The target was a stress responsive alpha-beta barrel domain protein from Candidatus Roizmanbacteria: MARWRSGNADVCKTSTAGVRFPHAPPSMIVHLALYKWKKTANKEEVNRIVKKIKLLKNRIEGIKDIKAGENFSKYNLGYSHAFVVFAEDKKSLEKYKNNKTHKEIAIKIERIEEESLGFDFED

The starting binder was a 125-residue nanobody, numbered sequentially: QVQLVESGGGVVQTGDSLMLSCTVSGHIDDIKVLGWFRQTPRKQREFVAAILTLSGREIYGNSVKGRFTVSRDNAKNMVYLRMNSLKPEDTAVYFCAVNEGSPSRARRPEMYDYWGQGTQVTVSS

The predicted pose of the binder on its target:
Amino acid sequence: MARWRSGNADVCKTSTAGVRFPHAPPSMIVHLALYKWKKTANKEEVNRIVKKIKLLKNRIEGIKDIKAGENFSKYNLGYSHAFVVFAEDKKSLEKYKNNKTHKEIAIKIERIEEESLGFDFED
Amino acid sequence: QVQLVESGGGVVQTGDSLMLSCTVSGHIDDIKVLGWFRQTPRKQREFVAAILTLSGREIYGNSVKGRFTVSRDNAKNMVYLRMNSLKPEDTAVYFCAVNEGSPSRARRPEMYDYWGQGTQVTVSS
């Protein structure tokens, strides 16, 4: 980002109604998963898992986006990665969870995860 | 909701084998872990064994590893615990339980959402 300057320019233009609101009336499901990996987990394997999960947004009807990344927060309790799935509705989230490629990735995650935390909400 | 009913408990001798069964019914689509725990009057519930529904991986408590086997019959919605080489220390009420949340904490009883009523196993010397 750069920053620049012009006084109010834009900065990052924060959205107001109509500019930066992906969430009008609640009609979207947000599926969050946080992970802490075993000490023996391979960093490159984790990176491959992150990339593969993000590509699923292009393969599953009703999935609007998938974000994932490494945690840079100081207060993290050892949780190093998060995955966030934006789904149109609960049925779409179930299609994501039951997708064959997702299940294959989930088995890989199951083998290397030390702890996980799921959090689903409607926005 | 999920309902769990254990059966197969009883009185056996040291060295015997016994198989416990657990019938799982109700809304079963979200089950992530099927676990077995046991409890004696002076202890908290002890983890015995679990099977993870996605991968089929089996997890065992240290005191039973090599002697007990957990297994599952998906067609009948049954979970089994085969207990071999039983010892008096295995005397307890055995519970099956379901965790719908996360497989990463399969050994922790507080992570289980539904529990059976338990079945008594008594091992005589």
């Amino acid at each position: 980002m750069a920053r620049w300057r012009s006084g109010n320019a834009d900065v990052c233009k924060t959205s107001t109604a109509g500019v930066r609101f992906p969430h009008a009336p609640p009609s979207m499901i947000v599926h969050l998963a946080l992970y802490k990996w075993k000490k023996t987990a391979n960093k490159e394997e984790v990176n491959r898992i992150v990339k593969k999960i993000k590509l699923l947004k292009n393969r599953i009807e009703g999935i609007k986006d998938i974000k994932a990344g490494e945690n840079f927060s100081k207060y993290n309790l050892g949780y190093s990665h998060a995955f966030v799935v934006f789904a149109e509705d609960k049925k779409s989230l179930e299609k994501y969870k039951n997708n064959k490629t997702h299940k294959e990735i989930a088995i890989k995650i199951e083998r290397i995860e030390e702890e996980s935390l799921g959090f689903d909400f409607e926005d | 909701q999920v309902q769990l009913v254990e059966s197969g408990g009883g009185v056996v001798q040291t060295g015997d084998s016994l198989m416990l069964s657990c019938t799982v019914s109700g809304h079963i689509d979200d089950i992530k872990v099927l676990g077995w725990f046991r409890q004696t009057p002076r202890k908290q519930r002890e983890f015995v064994a679990a099977i993870l529904t996605l991968s089929g991986r089996e997890i065992y408590g240290n005191s039973v590893k090599g002697r007990f086997t957990v297994s599952r019959d998906n067609a009948k919605n049954m979970v089994y615990l085969r207990m071999n080489s039983l010892k008096p220390e295995d005397t307890a009420v055995y519970f099956c339980a379901v965790n719908e949340g996360s497989p990463s904490r399969a050994r922790r009883p507080e992570m289980y959402d539904y529990w059976g009523q338990g079945t008594q196993v008594t091992v005589s010397s």

The site spanned a target helix, from Lys103 to Glu110, and the acidic stretch leading into a strand at Ser116. The nanobody's CDR2 lay against the helix, while CDR3 reached Glu110, Glu113, Glu115 and Ser116. All structures and binding effects were computed, not measured. Below, mutated residues are the binder's and their contact partners are the target's.

The first variant combined L52N and S55G in CDR2. Leu52 had packed against Glu110, and Ser55 had touched Ile107 and hydrogen-bonded to Glu110. Predicted association was strongly disfavored relative to the parent sequence, and no reliable pose emerged. Glycine has no hydroxyl to offer Glu110, though either mutation could have been responsible.

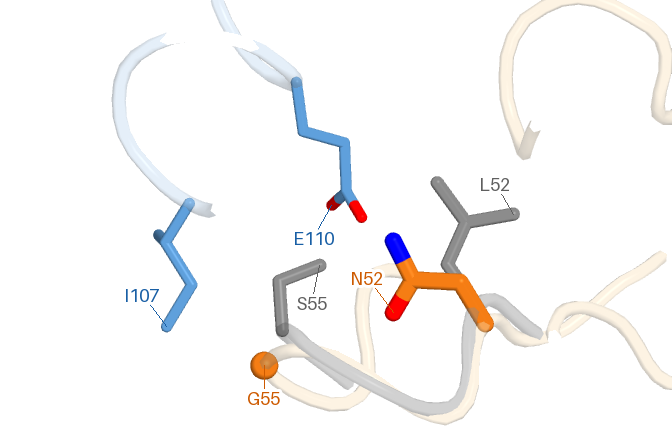
S55G and L52N laid onto the earlier pose near Ile107 and Glu110, with old side chains gray, new ones orange and target residues blue. Each close-up shows one of several predicted models, with close polar atoms joined by dashes; the description keeps to bonds found in a majority of the models.

L52G removed the side chain resting on Glu110, while S104T altered a CDR3 serine touching Glu113. Modelled binding was far worse than the parent's, with no dependable placement. Lost packing at 52 or crowding by threonine's methyl group may have contributed.

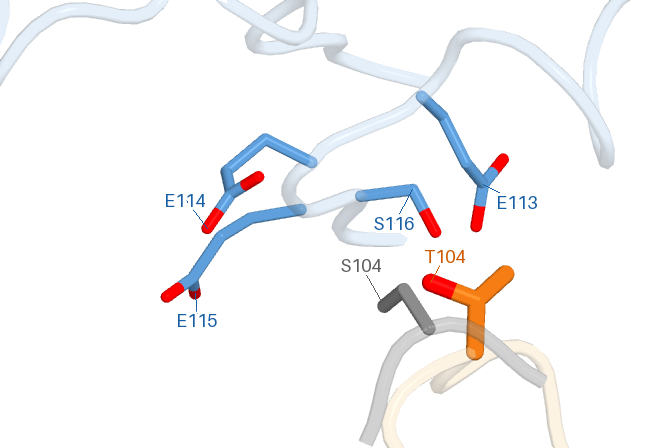
S104T laid onto the earlier pose, beside target Glu113 to Ser116.

S102D replaced a CDR3 serine hydrogen-bonded to Ser116. The model expected binding to fall sharply and could not settle on a pose. Aspartate plausibly disrupted that bond and brought negative charge to an already acidic surface.

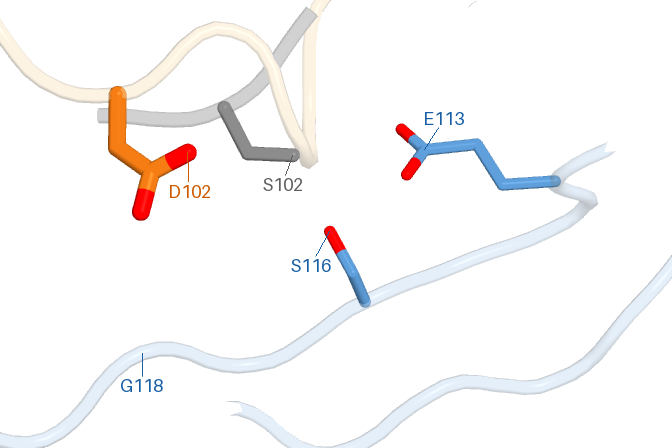
S102D with target Glu113, Ser116 and Gly118.

L52K came with R57V, replacing the leucine on Glu110 and an arginine close to the like-charged Lys38. The computed verdict was improved binding, and this variant became the parent sequence. Lys52 kept the Glu110 packing and added a salt bridge to Glu113, while Val57 packed against Glu110 and Arg111. Binder Ser55 also gained packing on Glu110, and binder Ser104 on Ser116. Better charge matching at both mutated positions was a likely reason, though their shares were not separated.

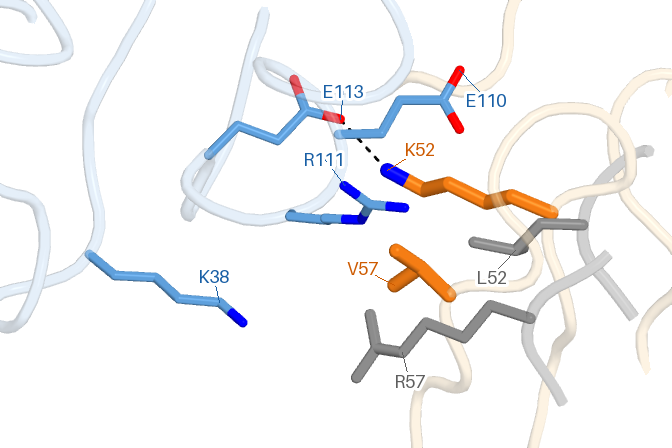
L52K and R57V with target Lys38, Glu110, Arg111 and Glu113.

K52H and S55Y changed the lysine bridging to Glu113 and the serine nestled against Ile107 and Glu110. The pair was predicted to impair binding severely, and the complex could not be placed with confidence. Histidine is shorter than lysine and mostly neutral, and tyrosine may have been too bulky so near the helix.

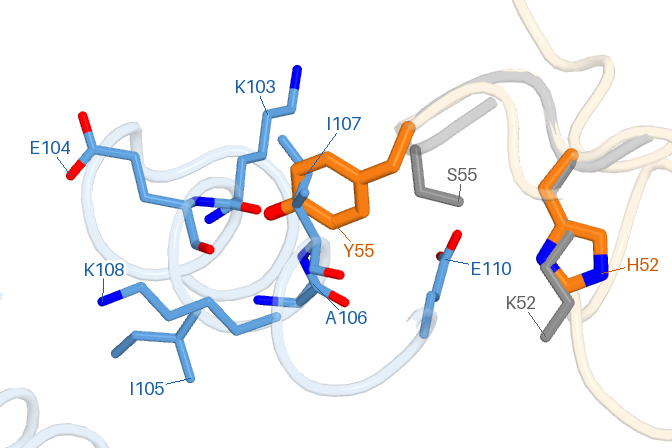
S55Y and K52H laid onto the earlier pose, along target Lys103 to Lys108 and Glu110.

A106P changed a CDR3 alanine with no lasting target contact. The mutation was predicted to be beneficial and was carried forward. Proline made no stable contact either, and binder Ser104 lost its packing on Ser116. The contacts did not explain the gain, although proline may have stiffened the loop in a useful shape.

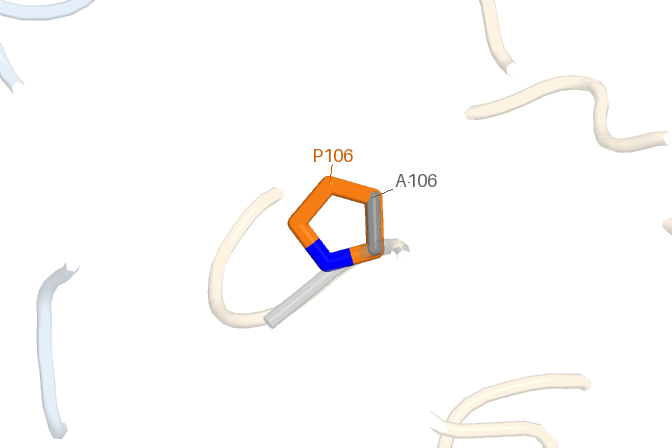
A106P, with no target residue close enough to be drawn.

S55V altered only the serine that packed on Ile107 and Glu110 and hydrogen-bonded to the latter. Computed association was heavily disfavored relative to the parent, and no convincing pose was found. Valine is only modestly larger, but it is branched and lacks a hydroxyl, suggesting a need for the hydrogen bond, a close fit, or both.

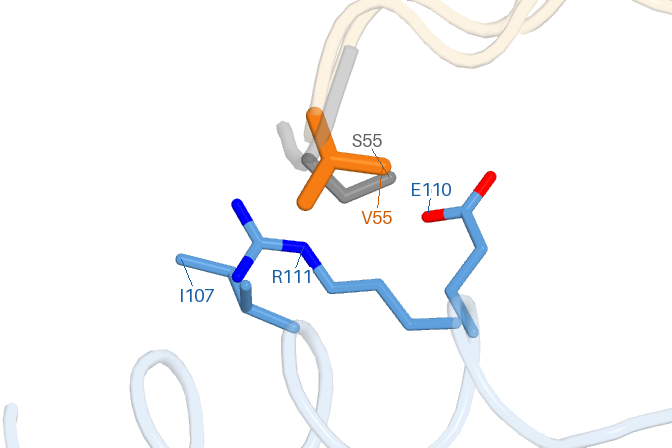
S55V with target Ile107, Glu110 and Arg111.

S55E put glutamate in place of that same serine on Ile107 and Glu110. Predicted binding was much worse than the parent's, and the pose was again unresolved. A longer, negative side chain would probably repel Glu110, where serine could donate a hydrogen bond.

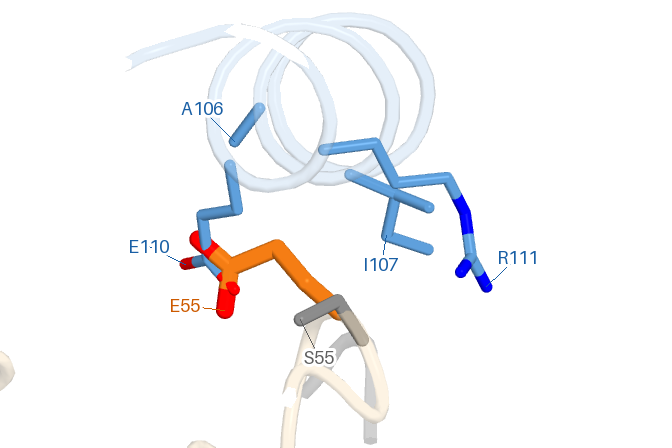
S55E laid onto the earlier pose, near target Ala106, Ile107, Glu110 and Arg111.

L54I was paired with R105M. Leu54 had covered Lys103, Ala106 and Ile107 on the helix, and Arg105 had made a hydrogen bond to Tyr79 and a salt bridge to Glu115. The model expected a steep drop in binding. Ile54 reached only Ile107, while Met105 packed on Glu115 and Leu117 without either polar interaction. Nonpolar contact at 105 apparently could not offset the combined losses.

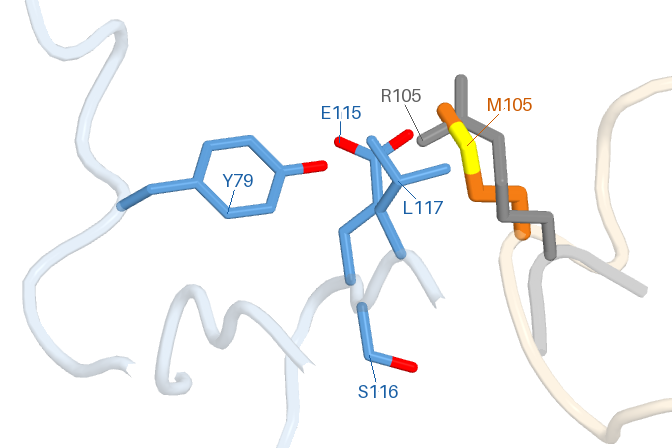
R105M with target Tyr79, Glu115, Ser116 and Leu117.

L54Y and R108Y replaced the leucine spanning those three helix residues and a CDR3 arginine that only grazed Glu115. The modelled verdict was greatly reduced binding. Tyr54 touched only Lys103, and Tyr108 found no steady partner. Binder Val57 lost Glu110, although binder Ser104 regained packing on Ser116. The aromatic ring may have fitted the helix less well than leucine, but that effect was not isolated.

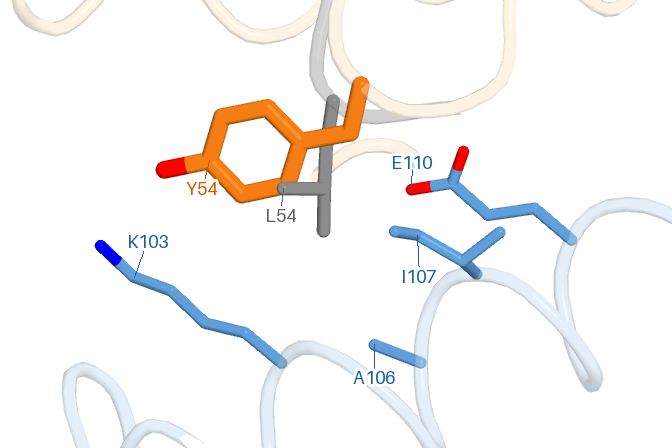
L54Y with target Lys103, Ala106, Ile107 and Glu110.

L34M changed a CDR1 residue with no regular target contact, and R108S shortened the arginine brushing Glu115. Together they were predicted to impair binding. Neither new residue held a contact, and the pose shifted. Binder Ser55 gained a backbone hydrogen bond to Glu110, but the binder lost Leu54's packing on Lys103, Ser104's hydrogen bond to Ser116 and Arg105's salt bridge to Glu115. The effect was probably indirect, perhaps through loop positioning.

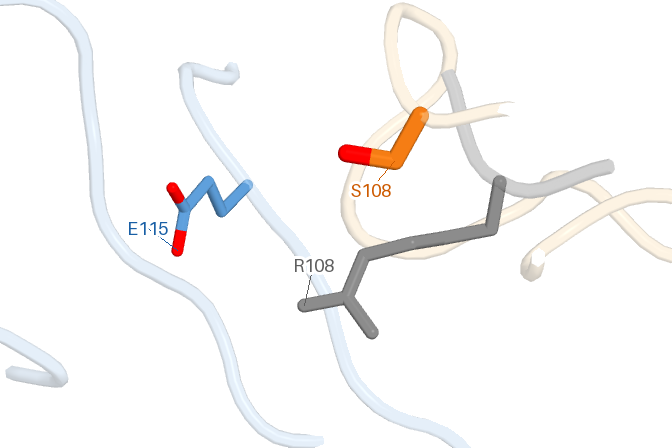
R108S with target Glu115.

L54T and R105F replaced the leucine on the helix and the arginine engaging Tyr79 and Glu115. The combination was computed to be highly detrimental and yielded no trustworthy pose. Threonine offers less nonpolar surface, and phenylalanine cannot reproduce arginine's polar bonds, so both ends of the interface may have suffered.

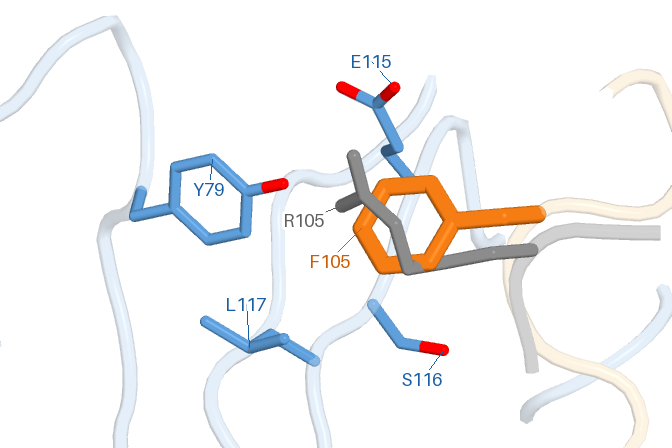
R105F with target Tyr79, Glu115, Ser116 and Leu117.

E100V and S104N changed a CDR3 glutamate without a persistent contact and the serine then hydrogen-bonded to Ser116. Predicted association was favored over the parent, and both mutations were kept. Asn104 preserved the hydrogen bond and added packing on Ser116, while Val100 made no steady contact. The larger polar side chain may have filled the space better, and removing a negative charge may also have helped near this acidic site.

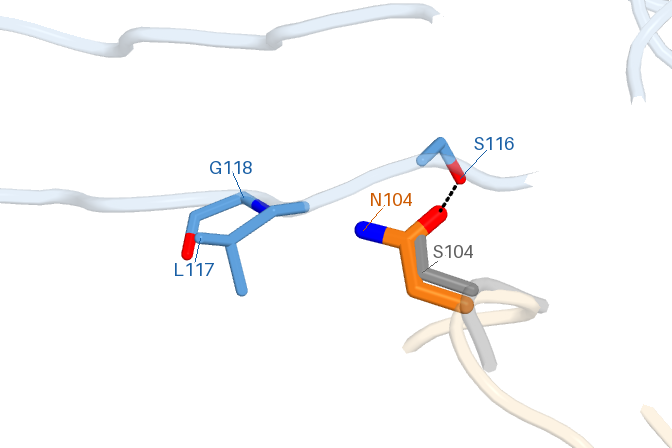
S104N with target Ser116, Leu117 and Gly118.

P103I replaced a CDR3 proline that lightly touched Glu110. Modelled binding was worse than the parent's. Ile103 packed on Leu117 in a shifted pose, where binder Ser102 formed a backbone hydrogen bond with Gly118, and binder Leu54 and Ser55 gained contacts with Glu110. However, the binder lost Leu54's contact with Lys103, Val57's with Glu110 and Asn104's hydrogen bond to Ser116. Proline probably mattered more for loop shape than for direct contact.

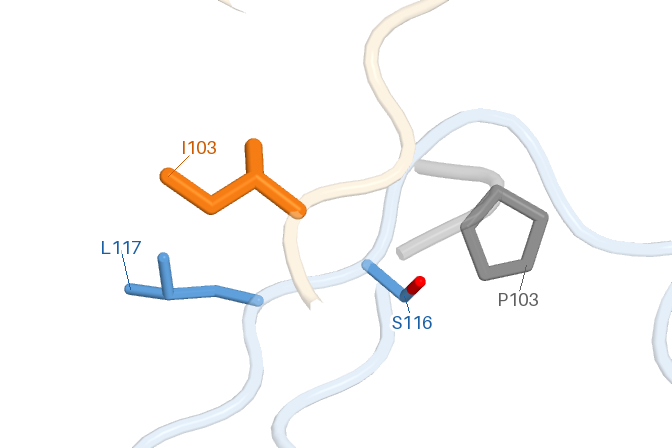
P103I near target Ser116 and Leu117, with the old binder laid onto the new pose.

N104I and R105K changed the asparagine bonded to Ser116 and the arginine bonded to Tyr79. The model expected binding to fall substantially. Ile104 only skimmed Ser116, and Lys105 made glancing contacts with Tyr79, Glu115 and Ser116. Both hydrogen bonds were gone, suggesting that retaining the positive charge was not enough.

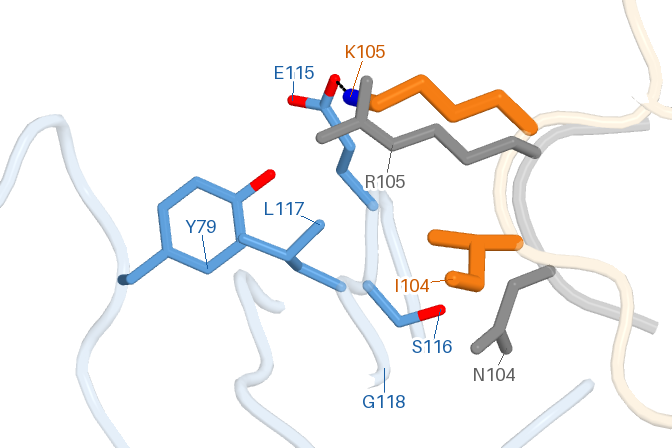
R105K and N104I with target Tyr79 and Glu115 to Gly118.

D29S, in CDR1, was combined with S102D, and neither old residue had a stable contact in this parent. The predicted verdict was essentially unchanged binding, so the parent stayed. Ser29 found no partner, while Asp102 formed a salt bridge with Lys97 but sat near the like-charged Asp120, effects that may have cancelled. Aspartate was perhaps tolerated this time because Ser102 no longer had a hydrogen bond to lose, although D29S could also have contributed.

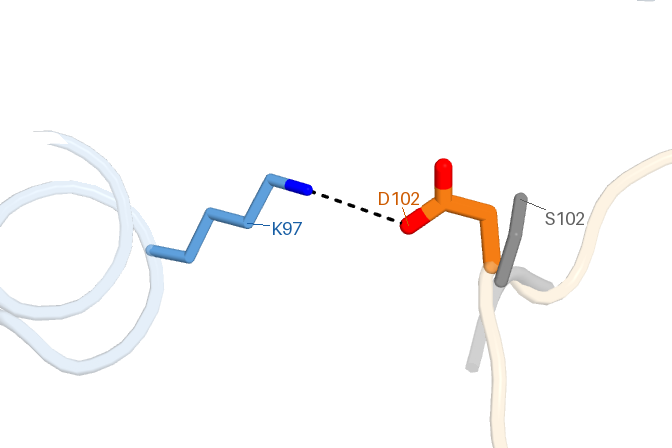
S102D with target Lys97.

S102D was also paired with P103I, replacing the unengaged serine and the proline at the edge of Glu110. This was predicted to impair binding. Asp102 packed against and bridged to Lys97, still near Asp120, while Ile103 held no contact and binder Leu54 gained packing on Glu110. Since P103I was also unfavorable alone, losing the proline was the likelier cause.

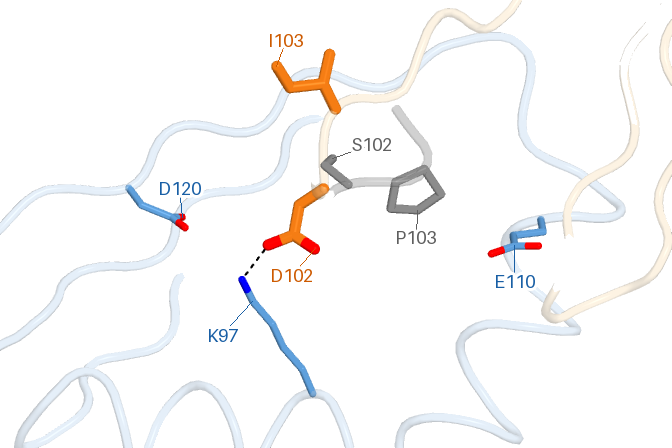
S102D and P103I with target Lys97, Glu110 and Asp120.

The best design overall carried L52K, R57V, E100V, S104N and A106P: QVQLVESGGGVVQTGDSLMLSCTVSGHIDDIKVLGWFRQTPRKQREFVAAIKTLSGVEIYGNSVKGRFTVSRDNAKNMVYLRMNSLKPEDTAVYFCAVNVGSPNRPRRPEMYDYWGQGTQVTVSS

It was predicted to bind far better than the starting nanobody, with moderate confidence in the modelled interface.

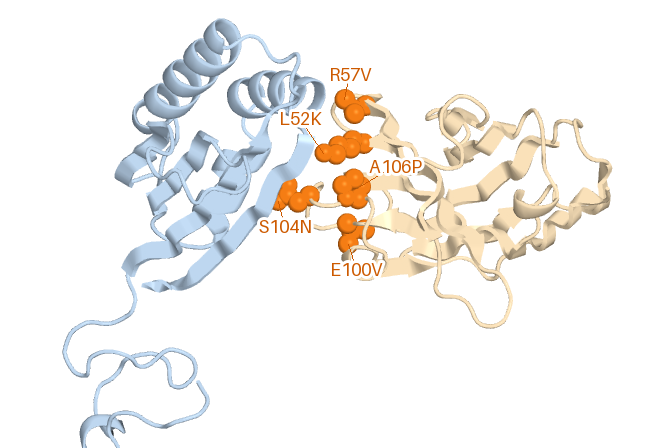
The final complex, with the target pale blue, the binder pale orange and side chains that differ from the start as orange spheres.

The predictions favored a CDR2 closely fitted to the target helix: lysine at 52 to reach Glu113, leucine at 54 across Lys103, Ala106 and Ile107, a small hydrogen-bond donor at 55 for Glu110, and valine at 57 against Glu110 and Arg111. In CDR3 they favored asparagine at 104 for Ser116, arginine at 105 for Tyr79, and prolines at 103 and 106, probably for loop shape. Valine at 100 was favored only in company with Asn104. The predictions argued against branched, bulky or acidic replacements for binder Ser55, and against trading hydrogen bonds for nonpolar contact. Every variant that replaced binder Leu54 or Arg105 also fared much worse in the model, though each carried a second mutation.